# Substitutions in an antibody Fv directed at an X8 domain-containing protein

The target is an X8 domain-containing protein from a legume of the IRL clade; the sequence used may be a single domain of it.

Target sequence: MTKYSISSIFILISMLNAGGENFNFANGMITMENPDSWCIAKPSASLEELNYNLIHACITHSCSMIEKDGDCYEPDTLYSHASRAMNRFYADHGKDEFFCNTFFRNSGLIVLSDPSYGSCKYD

The binder is an antibody Fv, and each of its chains, VH and VL, is numbered sequentially.

Starting design: VH: DVQLQESGPSLVKPSQTLSLTCSVTGDSISSGAWSWIRKFPGNRLEYMGYVSFSGSTNYNPSLKSRISITRDTSKNQYYLDLNSVTTEDTATYYCANYDPEYWGQGTLVTVSA VL: DIVLTQSPATLSVTPGNSVSLSCRASQSVDRFLHWYQQKSHESPRLLIKYAYIRVSGIPSRFRGRGRGTRFRLSINSVETEDFGMYFCQQTDPRQLTFGGGTKLEIK

Here is the predicted structure of the unmutated complex.
């Protein structure tokens, strides 16, 4: 809930509305064009795609968070590890859509809900 | 700072195997991917292939029958073996990371009788 | 195979002037294109990643642009240390290939 001080985004929109400066136009959508977002693997991604994604997400940066002592090791599944690695790569590149979609051969999915769980915090 | 250094013979006879070592300091080869690239006389660059943190390899199709890239994570080294060389394999050989952003100094290997 | 054609092969310029180097791919590589500089007796240096992302430490006078099949590297106000070879590389994981290079030399 606190992480959903995404209210900050809605607060920005609300500040515009509170002054009668209504941004029901596409303003709310435009001012929301940069809500926080995450990259994960599509649920339909194949084992081959997941392996590809993991390798290429970790190929330039260490992925220690998904190694045995890392905060995102559990659950020990290829899907979870690939998704976390993809998300770090995406975040490292300014959350530019290219680095979730085209870069991963369209096997990535941009989500607007924080996929963090337990000790595993997504960027 | 990441540093890469090539080592190996500077002269190899035709039909033999060209074997080079890349020693890496400042980073662990257990993460990322590690490449071999060569520059021919006349300034043409060729990406030869890489070995990744998982041990998987990706080779230039033109070399696939002759190339092997391996690693020894305990020594923080990775290796190039290029079989059945000819004079066309005379080049400066570089080791580098994946992008590549970090390059070794390069080592000239001449293939001649 | 994807072929990268760089033009011109040689570009002569007086320091202080600006230049634009061309790289053309035989089929689309989207944004999977890198630019490198190699000076005499040095290893190549990565300048631009994924068409337009400047690598940390690269001067802002270097700018990349393009997507698909046509790419350019611009150098505003060329400095004497900028002379050398420039290569584009397509980085689509299916095949990693370099262009033939453009030599930037003093006029």
């Amino acid at each position: 809930m606190t992480k959903y001080s995404i209210s900050s985004i809605f607060i920005l929109i609300s500040m515009l509305n509170a002054g009668g400066e209504n941004f029901n136009f596409a303003n709310g959508m435009i001012t929301m064009e940069n809500p926080d977002s995450w990259c994960i693997a599509k649920p339909s991604a194949s084992l081959e795609e997941l392996n590809y994604n993991l390798i290429h997400a970790c190929i330039t940066h260490s992925c220690s968070m998904i190694e045995k002592d890392g905060d995102c090791y559990e659950p020990d599944t290829l899907y979870s590890h690939a998704s976390r690695a993809m998300n770090r790569f995406y975040a490292d590149h300014g959350k530019d859509e290219f680095f979730c979609n085209t870069f991963f051969r369209n096997s990535g999915l941009i989500v607007l809900s924080d996929p963090s769980y337990g000790s595993c915090k997504y960027d | 700072d990441v540093q890469l250094q090539e080592s190996g013979p500077s002269l190899v006879k035709p039909s033999q195997t060209l074997s080079l070592t890349c020693s890496v300091t400042g980073d662990s080869i257990s993460s990322g991917a590690w490449s071999w690239i060569r520059k021919f006389p006349g300034n043409r660059l060729e990406y030869m292939g890489y070995v990744s943190f998982s041990g998987s390899t990706n080779y230039n199709p033109s070399l696939k029958s002759r190339i092997s890239i391996t690693r020894d994570t305990s020594k923080n080294q990775y290796y190039l073996d290029l079989n059945s060389v000819t004079t066309e394999d005379t080049a400066t050989y570089y080791c580098a990371n994946y992008d590549p952003e970090y390059w070794g100094q390069g080592t000239l290997v001449t293939v001649s009788a | 195979d994807i072929v990268l054609t760089q033009s011109p092969a040689t570009l002569s310029v007086t320091p202080g002037n600006s230049v634009s180097l061309s790289c053309r791919a035989s089929q689309s590589v989207d944004r999977f294109l890198h630019w490198y500089q190699q000076k005499s007796h040095e290893s190549p240096r990565l300048l631009i990643k994924y068409a337009y992302i400047r690598v940390s430490g690269i001067p802002s006078r270097f700018r990349g642009r393009g997507r698909g099949t046509r790419f350019r590297l611009s150098i505003n106000s060329v400095e004497t240390e900028d002379f050398g070879m420039y290569f584009c590389q397509q980085t689509d994981p299916r095949q990693l290939t370099f262009g033939g290079g453009t030599k930037l030399e003093i006029k």

The site on the target is largely helical, with one stretch running from Y52 to I59 and an aromatic patch that includes F98, F99 and F103. Loops contribute T60, S62, D96 and R105. Initially, VH gathers around target I59, while VL covers the aromatic patch and forms salt bridges with target D96 and R105.

All structures and outcomes here come from computer predictions rather than laboratory measurements. Each design is compared with the reference, the best design so far, which at first is the starting one.

## The VH and VL contact surfaces

The first design combines S to E at VH position 31 with Y to N at VH position 50, and is predicted to bind more weakly. VH E31 keeps the serine's contact with target S62 and adds a hydrogen bond to it. VH N50, however, loses the tyrosine's packing against target I59. The lost hydrophobic contact may outweigh the new polar one.

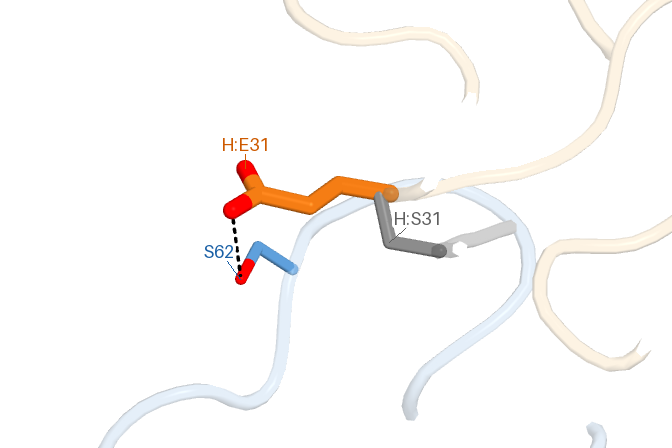
S to E at VH position 31 beside target S62, with the old side chain in gray, the new one in orange and target residues in blue, as in all close-ups. The close-ups each come from a single predicted structure, whose polar contacts are dashed; the description keeps to bonds found in a majority of the models.

With Y to N at VL position 50 and I to W at VL position 53, both in CDR-L2, the Fv is predicted to bind much more weakly. VL Y50 lies against target F98, F99 and F103, whereas asparagine no longer reaches F103. VL W53 keeps the contact with target F99 and extends to H93, which also gains a hydrogen bond from VL K49. These additions apparently cannot replace a ring on the aromatic patch, though the tryptophan may carry its own cost.

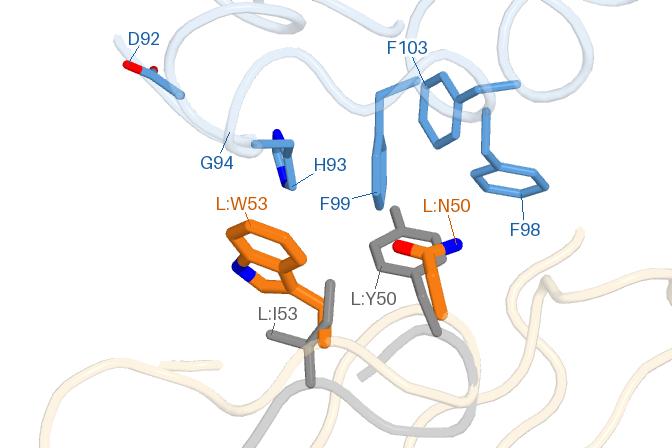
Y to N at VL position 50 and I to W at VL position 53, with target H93, F98, F99 and F103.

A design with I to V at VH position 29, D to L at VH position 99 and L to F at VL position 96 is predicted to bind more tightly, and becomes the reference. VH D99 only grazes target T60, and none of the new residues makes a persistent target contact. The contacts therefore leave the gain unexplained.

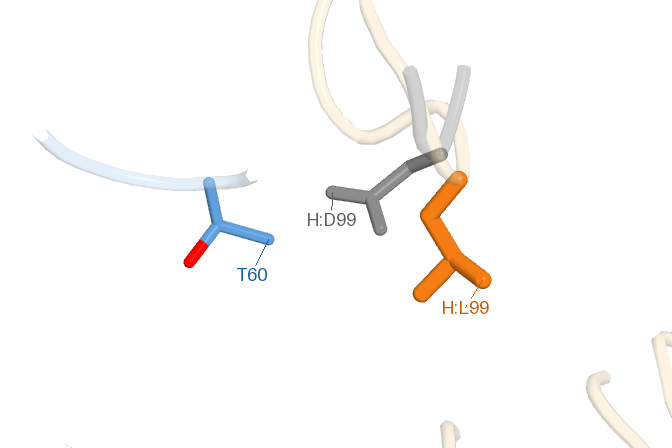
D to L at VH position 99, with target T60.

## The VH loops around target I59

Substituting A to P at VH position 33 and F to Y at VH position 53 gives an Fv that is predicted to bind far more weakly, with no reliable placement on the target. In the reference, VH A33 touches target I59 and forms a main-chain hydrogen bond with it, while VH F53 rests on target I55, C58 and I59. Proline constrains the backbone and lacks an amide hydrogen, and tyrosine brings a hydroxyl to a nonpolar surface. Either could be responsible.

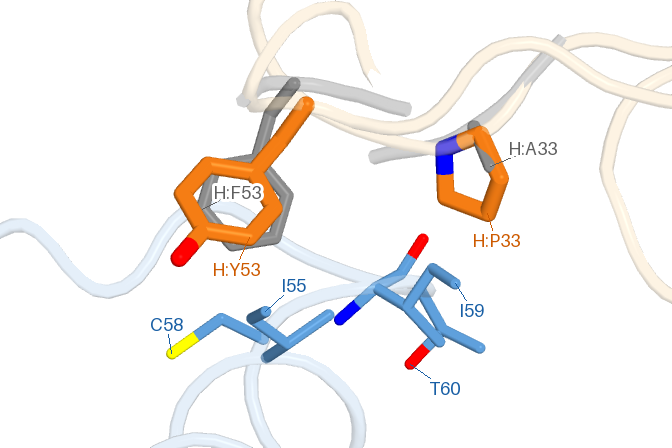
F to Y at VH position 53 and A to P at VH position 33, overlaid on the reference pose, with target I55, C58, I59 and T60.

The pairing of S to N at VH position 31 and S to H at VH position 52 is predicted to bind more tightly and is carried forward. VH N31 contacts target S62 as the serine does. VH S52 has no lasting contact, but the histidine reaches target I55 and I59. Fuller coverage of these isoleucines is a plausible cause, although neither substitution is tested alone.

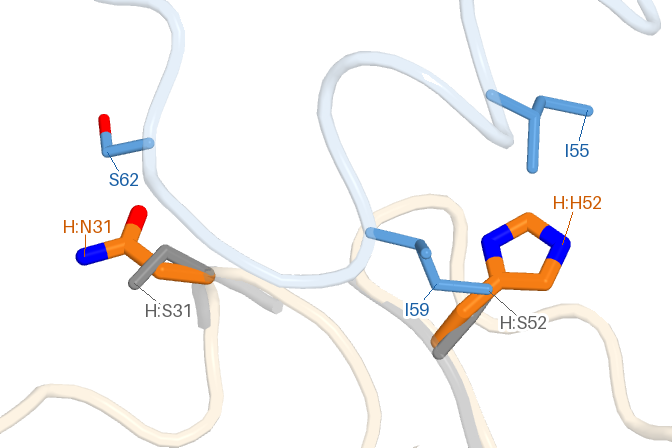
S to N at VH position 31 and S to H at VH position 52, with target I55, I59 and S62.

## Side chains facing the target helices

After Y to S at VH position 98 and I to F at VL position 53, the design is predicted to bind much more weakly. VH S98, in CDR-H3, still touches target I59 and adds a hydrogen bond to its backbone. VL F53 contacts target H93 as well as F99. The pose shifts, and hydrogen bonds appear from VH N31 to target S62 and from VL K49 to target H93. Extra polar contacts may be poor compensation for the tyrosine's broad surface.

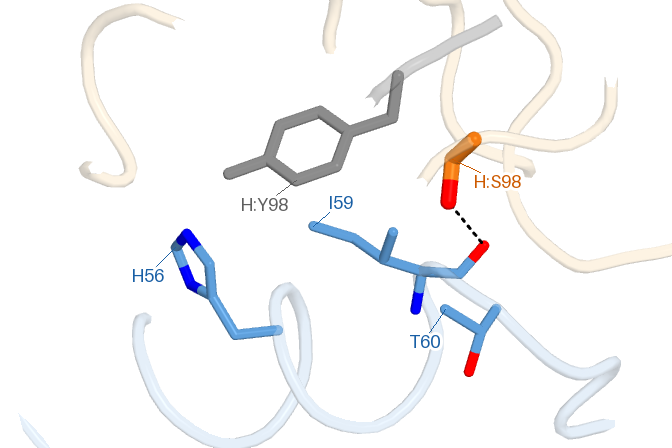
Y to S at VH position 98, with target H56, I59 and T60.

H to M at VH position 52, together with P to W at VL position 93, also yields a design predicted to bind far more weakly. The methionine keeps target I55 but loses I59, suggesting that a flexible chain spans the pair less well than a ring. VL P93 only brushes target R105 in this reference, and the tryptophan finds no stable partner.

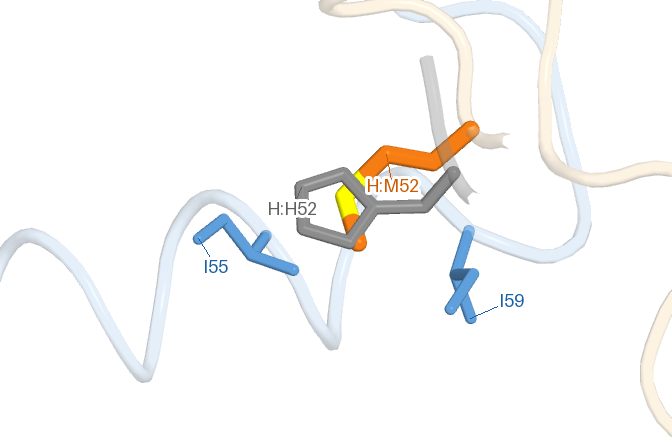
H to M at VH position 52, with target I55 and I59.

When F to L at VH position 53 accompanies Y to L at VL position 50, the Fv is predicted to bind much more weakly and has no dependable pose. The original rings cover the target's isoleucine stretch and aromatic patch, respectively. Leucine is hydrophobic but smaller and branched, so shape probably matters at one or both positions.

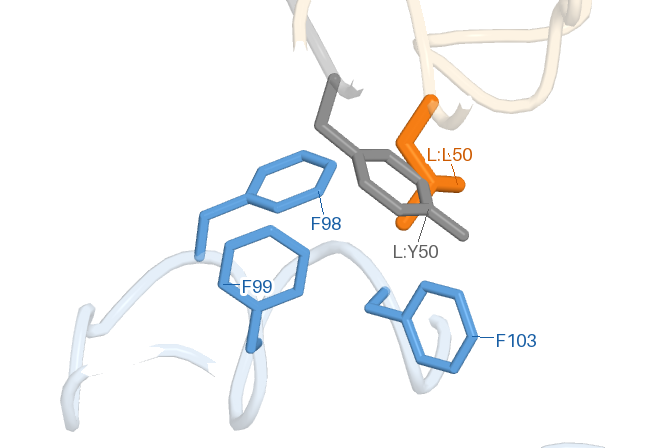
Y to L at VL position 50, with target F98, F99 and F103.

## CDR-H1 and CDR-H2

The design carrying A to G at VH position 33 and S to L at VH position 54 is predicted to bind more tightly and replaces the reference. Glycine gives up side-chain contact with target I59 but preserves the main-chain hydrogen bond. VH L54 packs against target I55, where serine makes no regular contact, and VL P93 now meets target Y52. The gain may reflect added hydrophobic coverage, a closer backbone fit, or both.

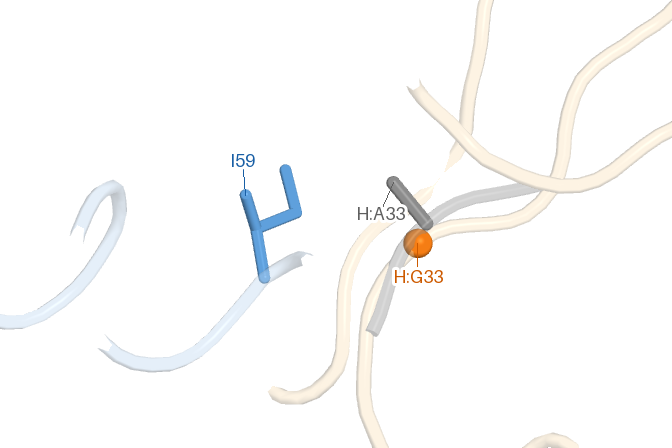
A to G at VH position 33, with target I59.

Combining G to L at VH position 33, F to Y at VH position 53 and R to F at VL position 31 produces a design predicted to bind far more weakly. VH L33 touches target I59 without the main-chain hydrogen bond, and VH Y53 leaves its patch to graze target L54 and E67. In the shifted pose, VH Y50 and H52 lose target I59, and VH L54 loses target I55. VL F31 trades the salt bridge with target D96 for wider packing, on F98, T102 and F103. Crowding at VH position 33 may contribute to this rearrangement.

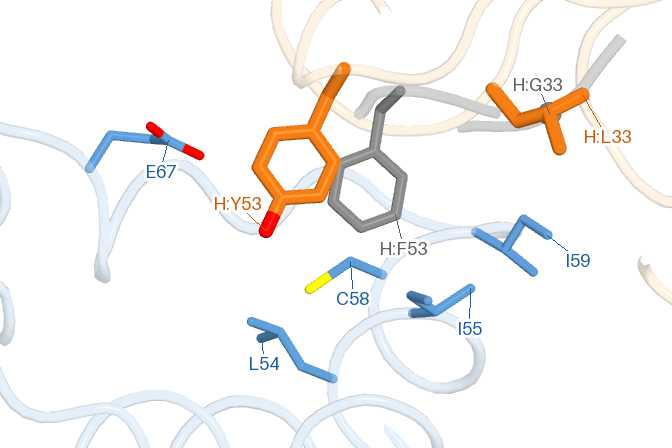
F to Y at VH position 53 and G to L at VH position 33, with target L54, I55, C58, I59 and E67.

## The aromatic patch and target D96

With Y to P at VL position 50 and P to S at VL position 93, the Fv is predicted to bind much more weakly. VL P50 touches target F98 in place of F99 and F103, and VL S93 loses target Y52. As the pose moves, VL D92 gains a salt bridge and a backbone hydrogen bond with target R105, but VL R31 separates from target D96. The VL Y50 ring may help hold this chain in place.

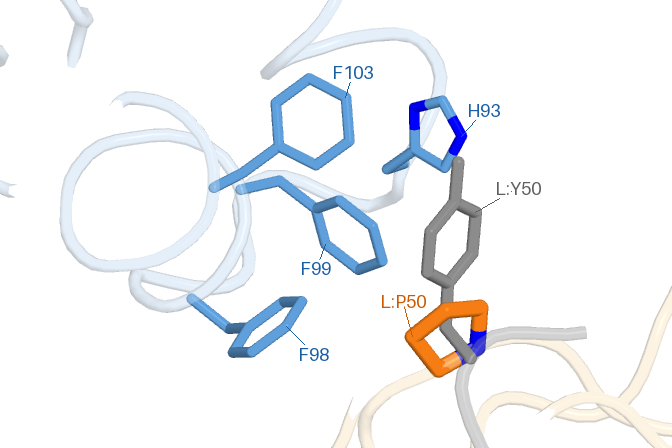
Y to P at VL position 50, with target H93, F98, F99 and F103.

A design with Y to F at VH position 98 and R to K at VL position 31 is predicted to bind more weakly. VH F98 stays on target I59, and VL K31 retains both the salt bridge with target D96 and packing on target F98. VL P93 loses target Y52, while other contacts appear, including a hydrogen bond from VL Y52 to target D96. These changes offer no clear explanation for the decline.

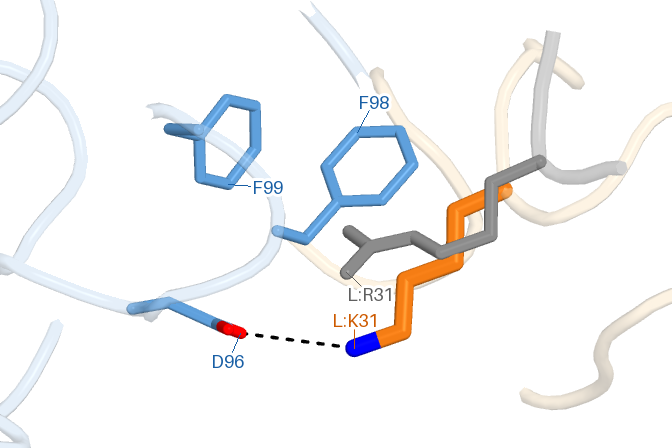
R to K at VL position 31, with target D96, F98 and F99.

## Packing around the target's phenylalanines and isoleucines

Y to F at VH position 50 and Y to I at VL position 50 give a design that is predicted to bind far more weakly, with no trustworthy pose. The VH substitution removes only a hydroxyl from a residue touching target I59. The VL substitution removes the ring lying on target F99 and F103, and is the likelier cause given the other designs altered there.

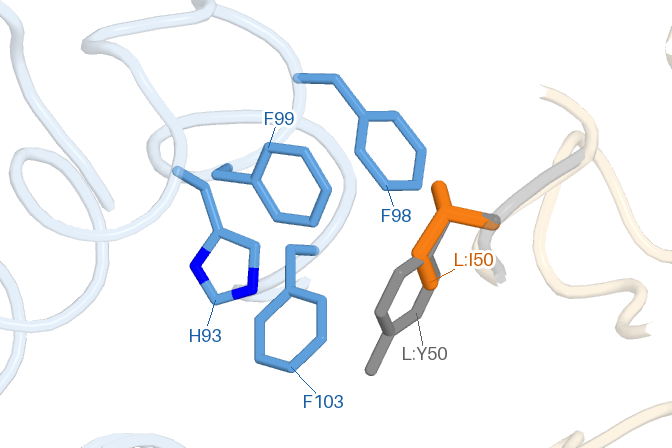
Y to I at VL position 50, overlaid on the reference pose, with target H93, F98, F99 and F103.

With G to F at VH position 33 and I to A at VL position 53, the design is predicted to bind much more weakly. VH F33 keeps the main-chain hydrogen bond and packs on target I55 and I59, but VH Y50, H52 and F53 all lose target I59. The large ring seems to displace its neighbors. VL A53, meanwhile, no longer reaches target F99.

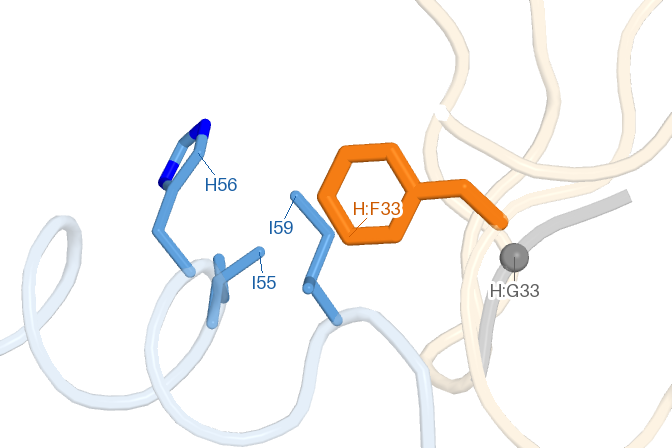
G to F at VH position 33, with target I55, H56 and I59.

## What the predictions favor at this site

The best design overall is the reference that introduces VH G33 and L54, and it also carries VH V29, N31, H52 and L99 and VL F96. It has a confidently modelled interface and is predicted to bind much more tightly than the starting design.

Final design: VH: DVQLQESGPSLVKPSQTLSLTCSVTGDSVSNGGWSWIRKFPGNRLEYMGYVHFLGSTNYNPSLKSRISITRDTSKNQYYLDLNSVTTEDTATYYCANYLPEYWGQGTLVTVSA VL: DIVLTQSPATLSVTPGNSVSLSCRASQSVDRFLHWYQQKSHESPRLLIKYAYIRVSGIPSRFRGRGRGTRFRLSINSVETEDFGMYFCQQTDPRQFTFGGGTKLEIK

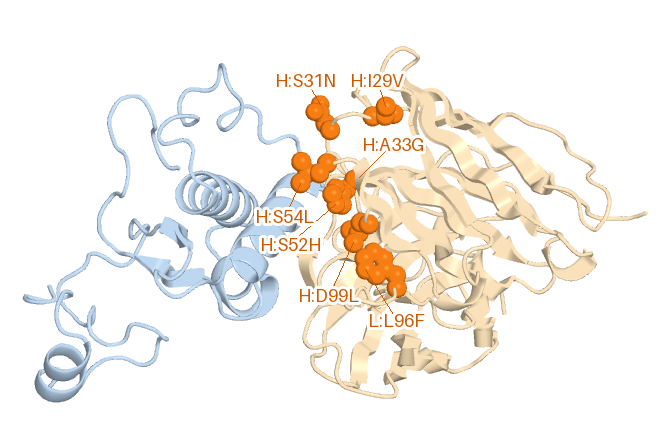
The final complex, with the target in pale blue, the binder in pale orange and side chains that differ from the start as orange spheres.

Because substitutions always come in groups, preferences at single positions are inferences. Around target I55, C58 and I59, the predictions favor rings at VH positions 50, 52, 53 and 98, with leucine at position 54. They favor glycine or alanine at VH position 33, which keeps the main-chain hydrogen bond to target I59 and leaves room for those rings.

On the aromatic patch, the favored arrangement has VL F32, Y50 and I53 covering the target's phenylalanines, and VL R31 paired with target D96. The predictions argue against proline or bulk at VH position 33, replacing VH F53 or VL Y50, and trading hydrophobic packing for extra hydrogen bonds.